The target is an integrase arm-type DNA-binding domain-containing protein from Gammaproteobacteria, possibly just one domain of it. The starting design is a 71-residue minibinder that lays two helices along a mostly helical site. All structures and outcomes here are model predictions, and none has been tested experimentally.

Target sequence: MARLVKKLTDSEIKNAKASSKPLYDGDGLFLEVSRKGAKLWRFRYAQPYTKKRTTISLGTYPDLSLSQARAKREEYNSLLANNIDPQTYRKQQEQAQADIHHLIQITNNKEVPYQYFLA

Starting design: DLREKFFYTLKKYRKQLERLLKKLEKAQKNEGDGGGEAIYLIIKIIKLLKAMRIFIKRLPKAMKKAEEKQQ

In silico complex, binder last:
């Protein structure tokens, strides 16, 4: 083999400084360091059907670890393999948590929350 | 009456949801997170809850219509 595919290490991430050049982990995952030093996990992909390239944020290092960021990358690449937009999926999961809570509440109490009566 | 029918329908949505959540839990134990069956079940849950939300939004309209009919 002529060379190895480079992957990020925790040491590289901890020592990363503000730069215009992102730090790549492959398969759409990269880290950006802001001018103020914030370390932001990003995921770049082509949207299903439109093929428009877009970038979404996954979270901030160290709150989101390297292993957790890699797990999110794998999940999102699985969604893309099924023609599902990760951005849409994430938004739908957030709505689903609220809907489950409300359904349980409504069926237990036989009361509809007032927000369903508002315009 | 319309109110009782509405809550009966919501309980049916809840039963369907509970069945899907049990299947999801089993799929995640067997394949781990991000497996094909788990993703499929999550999508089914999202679709079920979207249908439920549309149904709930019809409640004020249906109750207003029922009140007009009784008058």

On binder helix 1, R3 hydrogen-bonds to the backbone of target K110, and R14 to target T107 and N108. Binder F6, F7, L10, K11 and L17 cover the target from I100 to V112. On helix 2, binder I39, I42, I43 and I46 meet target L79, I84, Y89 and Q92. Binder L49 and M52 rest on the target stretch from A96 to L103, and R53 forms a salt bridge with target D99. Binder I56, L59 and P60 reach target Y116, V112 and F117, respectively.

## Variant 1

R14I, G34N and M52E together score far below the starting design. No reliable pose emerges, so any explanation rests on the old contacts. Isoleucine cannot make the side-chain hydrogen bonds of R14, and glutamate replaces a methionine lying against target D99 and L103. Repulsion from D99 is a plausible cost. Binder G34 only grazed target S78.

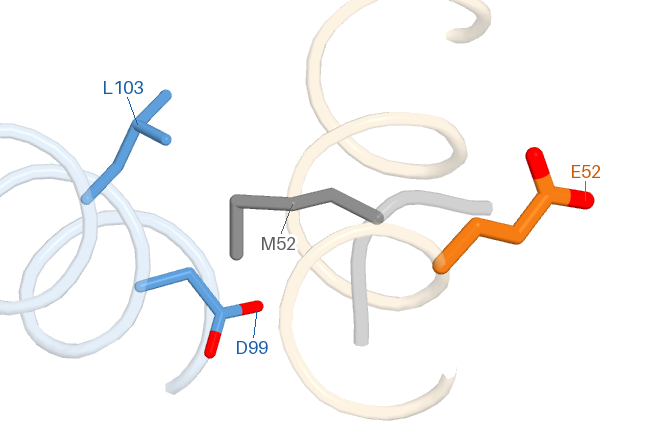
M52E laid onto the earlier pose near target D99 and L103, with the old side chain gray, the new one orange and target residues blue. Each close-up shows one of several predicted models, with close polar atoms joined by dashes; only those that persist from model to model count as bonds in the text.

## Variant 2

R3Q with I46L is expected to reduce affinity, and the binder's placement becomes uncertain. Glutamine may be too short to reach the backbone of target K110 as arginine does, while leucine branches differently against target Y89 and Q92. Either could be responsible.

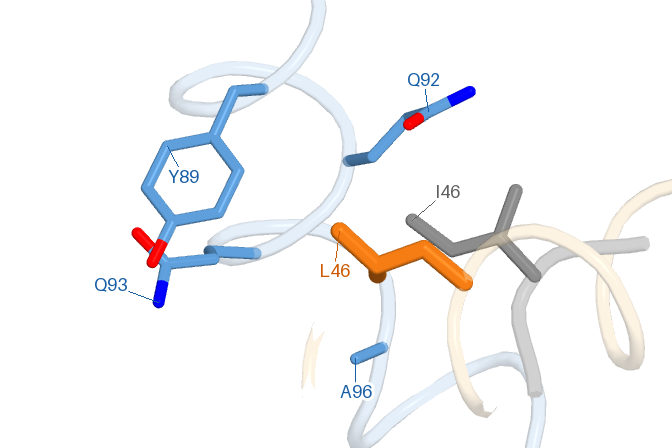
I46L beside target Y89, Q92, Q93 and A96.

## Variant 3

The combination of L10R, K11R, I39L and I46V is computed to be highly unfavorable. The model finds no dependable pose. L10R puts a charge where leucine touched the nonpolar target L103 and I106. The other mutations are conservative, but they alter side chains that met target T107, L79, Y89 and Q92.

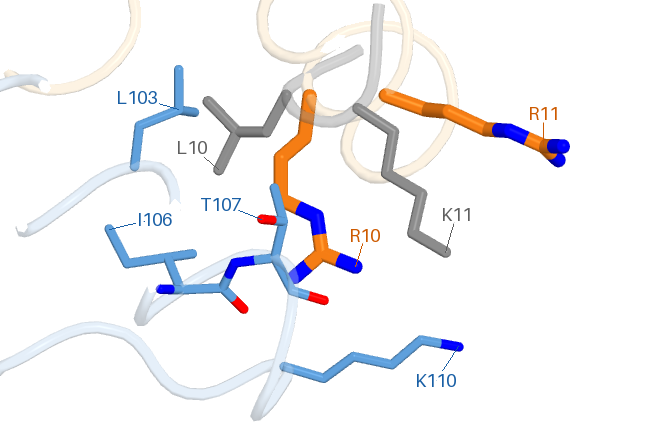
L10R and K11R laid onto the earlier pose, with target L103, I106, T107 and K110.

## Variant 4

With L10I, I46H, R53N and P60W, the design is expected to be a much weaker binder. Its position on the target is unresolved. Asparagine cannot keep the salt bridge to target D99, histidine adds polarity by target Y89, and tryptophan needs far more room than proline by target F117. Even L10I reshapes a nonpolar contact, so no single cause stands out.

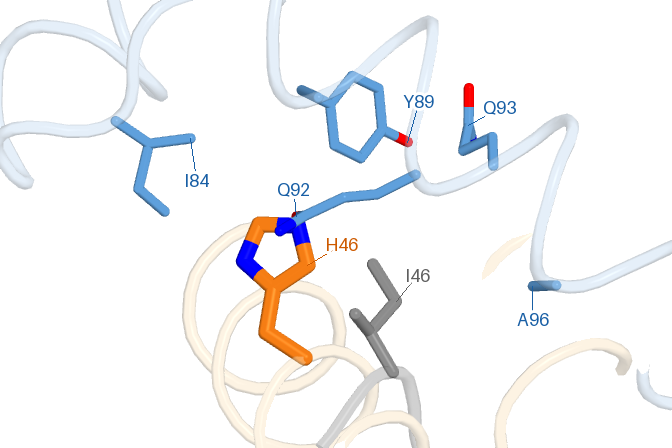
I46H among target I84, Y89, Q92, Q93 and A96.

## Variant 5

D1S, I42L, R53K and P60A score about level with the starting design, which remains the running best. Binder K53 keeps the salt bridge to target D99 and also touches L103. Binder L42 adds target Q93 to its Y89 contact, and A60 adds target Y116 to F117. Position 1 has no lasting contact either way. Helix 1 loses some packing on target L103, which may offset these gains.

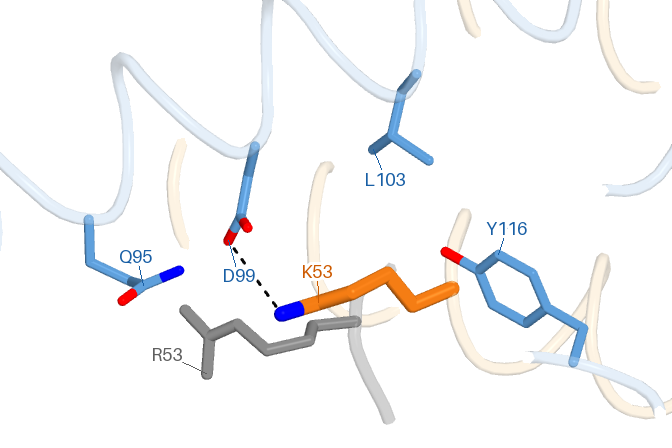
R53K with target Q95, D99, L103 and Y116.

## Variant 6

R3H plus L17R is far inferior by the score and cannot be placed with confidence. Histidine has less reach toward the backbone of target K110, and arginine brings a charge to the nonpolar contact with target I100. Both are plausible liabilities.

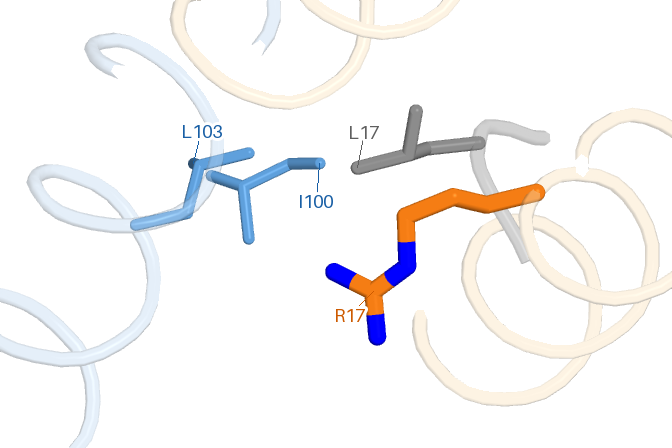
L17R next to target I100 and L103.

## Variant 7

L24F, G35I, I39A and P60A are expected to enhance affinity, and this variant becomes the running best. Binder positions 24 and 35 previously had no stable contact. Now F24 lies against target Y89 and Q93, and I35 against target S78 and L79. The pose shifts, with binder A39 meeting target I84 and Y89 instead of L79, and A60 touching both Y116 and F117. Binder L49 and R53 gain target L103, while L10 and K11 lose their contacts.

P60A also appeared in the neutral variant 5, so the new nonpolar surface at 24 and 35 is a likelier explanation, though neither mutation is isolated.

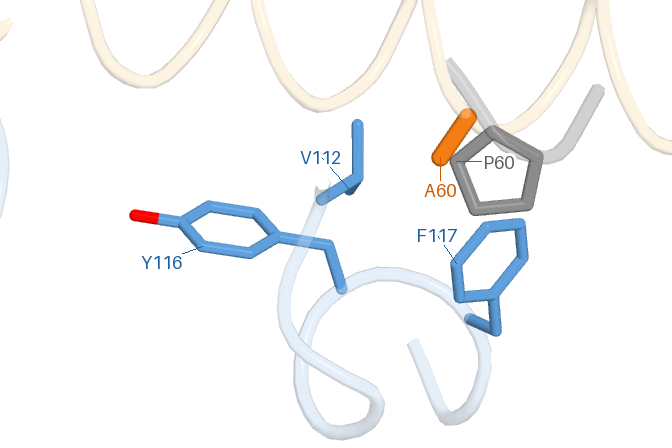
P60A near target V112, Y116 and F117, with the old binder laid onto the new pose.

## Variant 8

F24N and M52I score below the running best. The small, polar asparagine gives up the ring's contacts with target Y89 and Q93. Binder I52 still touches target L103, but L49 and R53 no longer do, and K57 leaves target Y116. Binder L10 and I46 gain some packing. Losing the ring is the most direct explanation, although M52I may contribute.

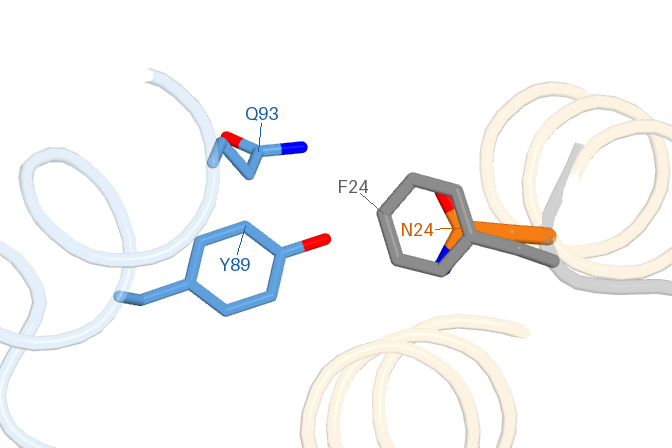
F24N facing target Y89 and Q93.

## Variant 9

R14M with I42T is expected to give a weaker binder. Methionine loses the hydrogen bonds to target T107 and N108 and only skims the surface. Threonine keeps target Q92 but loses Y89 and Q93, and binder F24 also comes off Y89. This suggests that a small polar residue at 42 covers the tyrosine poorly, though the two mutations cannot be separated.

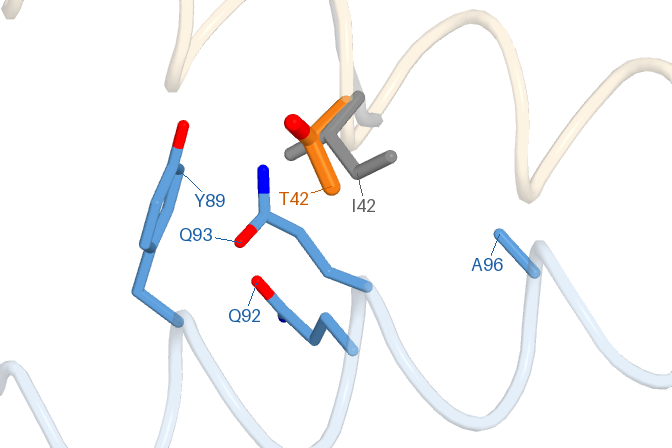
I42T with target Y89, Q92, Q93 and A96.

## Variant 10

Y8A and G36L are computed to be favorable, and both are carried forward. Binder G36 only brushed target N82 and I84, whereas leucine settles against target L79 and N82. Neighboring binder I35 trades target S78 for E75 and Y89. Position 8 has no persistent contact before or after, so the gain probably comes from leucine filling space and favoring a helix more than glycine does.

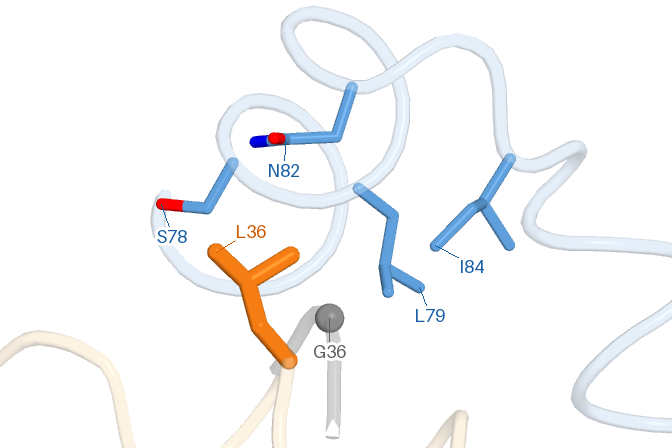
G36L among target S78, L79, N82 and I84.

## Variant 11

I42G together with R53W scores far below the running best, with no trustworthy pose. Glycine removes the side chain that spanned target Y89, Q92 and Q93, and may loosen the binder's helix. Tryptophan replaces the charge paired with target D99 with a bulky neutral ring.

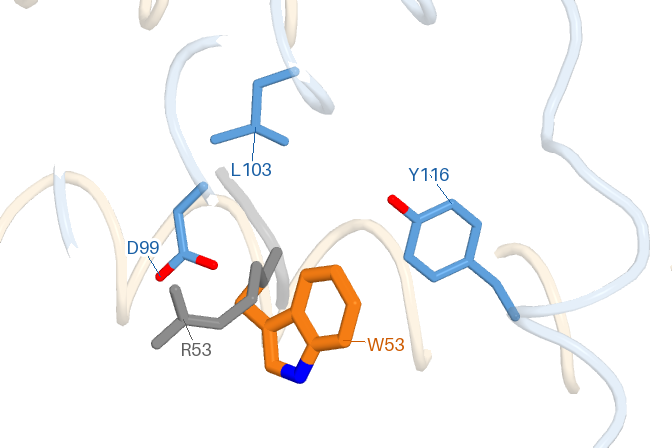
R53W beside target D99, L103 and Y116.

## Variant 12

R14Q, G32L and I42L make a design that is superior by the score, and it takes over as the running best. Binder L32 reaches target E74, where glycine had no steady contact. Binder Q14 packs against target I104 and T107 without arginine's hydrogen bonds, which are therefore dispensable here. Binder L42 keeps the same partners as isoleucine.

Elsewhere, binder K11 regains target T107 and Q28 hydrogen-bonds to target Q93, although binder E31 comes near the like-charged target E75. The broader interface may explain the gain, but no mutation can be credited alone.

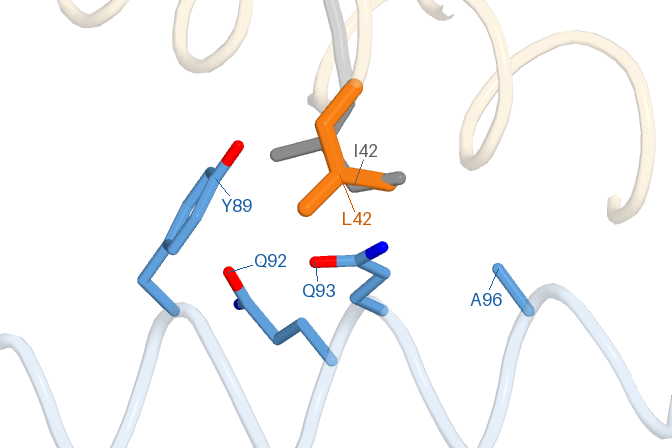
I42L against target Y89, Q92, Q93 and A96.

## Variant 13

F24Y and A60H are expected to reduce affinity. The tyrosine hydrogen-bonds to target Y89 and Q93, but the bond from binder Q28 to Q93 disappears. Histidine keeps target F117 and loses Y116, while binder K57 and L59 come away from target Y116 and V112. The larger residue at 60 may be lifting this end of the helix.

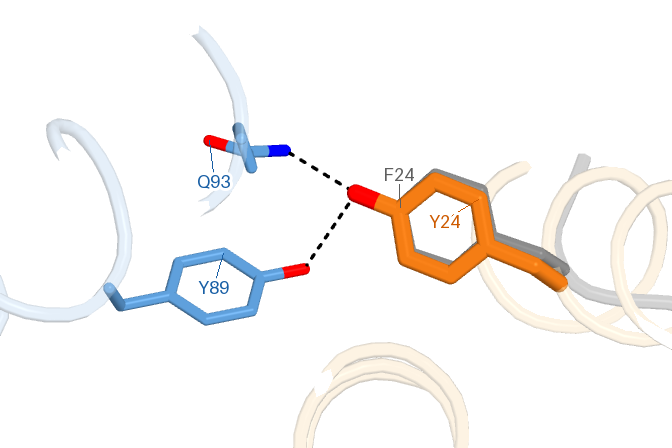
F24Y with target Y89 and Q93.

## Variant 14

F7Y, A38R and L59K are computed to be strongly unfavorable, and the pose is left in doubt. Lysine puts a charge where leucine met target V112. Arginine adds bulk where alanine scarcely reached target Y89, and tyrosine adds a hydroxyl to the ring that lay against target K110. Any of these could disturb the fit.

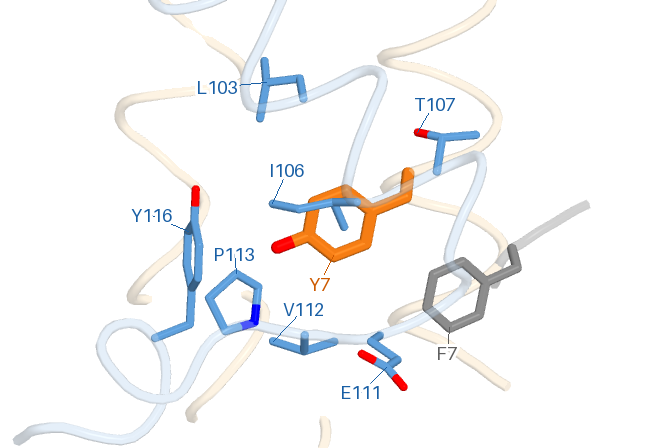
F7Y laid onto the earlier pose, near target L103, I106, T107, V112, P113 and Y116.

## Variant 15

E31L with L49F is expected to be a far weaker binder, and no convincing complex is modelled. E31L removes a like charge near target E75, which in principle should help. Suspicion therefore falls on L49F, whose ring may not fit where leucine sits among target A96, D99, I100 and L103. An effect of E31L on the binder's loop remains possible.

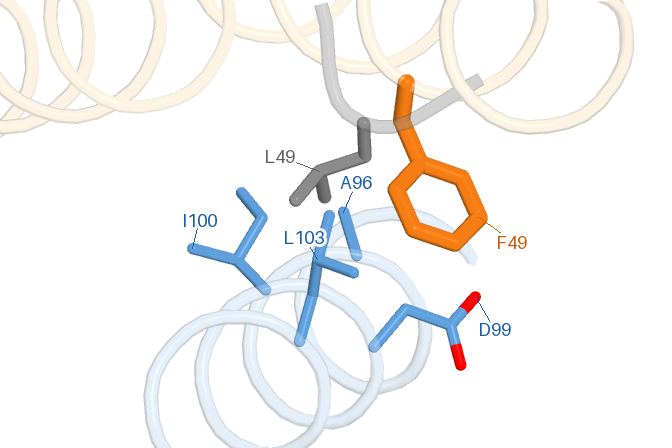
L49F among target A96, D99, I100 and L103.

## Variant 16

F7Y, R53H, L59W and A60E are inferior by the score. Histidine loses the salt bridge to target D99, and glutamate loses target Y116 and F117, while tryptophan stays on V112. The pose shifts, and binder Y7 meets target P113 in place of K110. Binder R3, K11 and Q14 each lose a contact. These scattered losses appear to outweigh the return of binder F24 to target Y89.

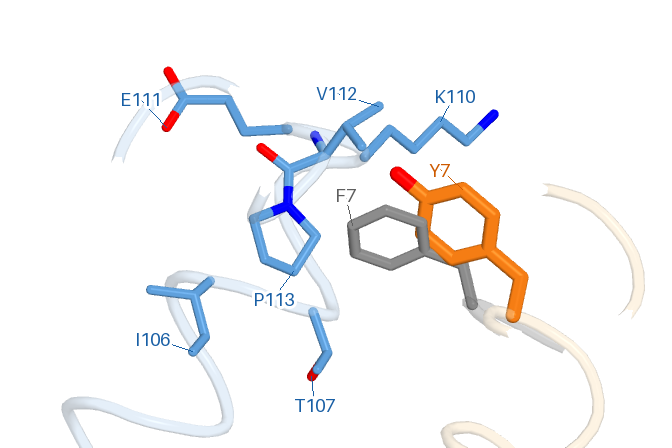
F7Y with target I106, T107, K110, E111, V112 and P113.

## The final design

Variant 12 is the overall best. It scores far above the start and has a confidently predicted interface. It carries Y8A, R14Q, L24F, G32L, G35I, G36L, I39A, I42L and P60A.

Final design: DLREKFFATLKKYQKQLERLLKKFEKAQKNELDGILEAAYLLIKIIKLLKAMRIFIKRLAKAMKKAEEKQQ

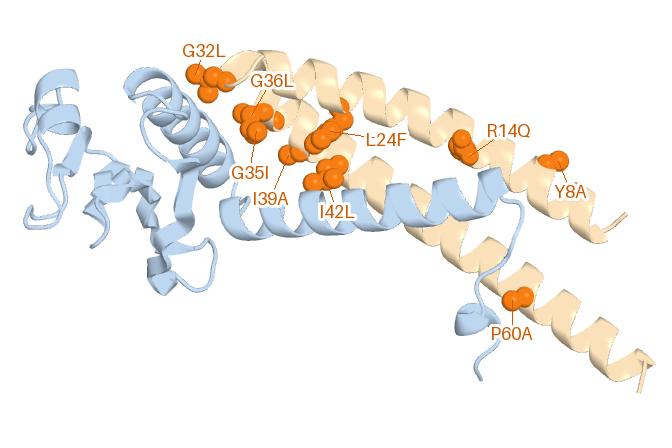
The whole final complex, with the target pale blue, the binder pale orange and side chains that differ from the start as orange spheres.

## What this target wants

The predictions favor extending nonpolar coverage toward the target's E74 to N82 stretch. Each improvement replaces a glycine at binder 32, 35 or 36 with leucine or isoleucine, always alongside other mutations. Around target Y89, Q92 and Q93, they favor phenylalanine at binder 24, leucine or isoleucine at 42 and isoleucine at 46, with alanine accommodated at 39.

In the center, the favored designs keep binder L17, L49 and M52 against target I100 and L103, and a positive charge at 53 for target D99. Arginine serves there, and lysine appears tolerated. At the far end, they keep binder R3 and F7 at target K110, L59 on target V112, and a small residue at 60 by target Y116 and F117. Glutamine suffices at binder 14.

The predictions disfavor variants that put charges at binder 10, 17, 52, 59 or 60, shrink 24 or 42, enlarge 38, 49 or 60, or remove the charge at 3 or 53. Every variant combines several mutations, so these position-specific preferences remain inferences.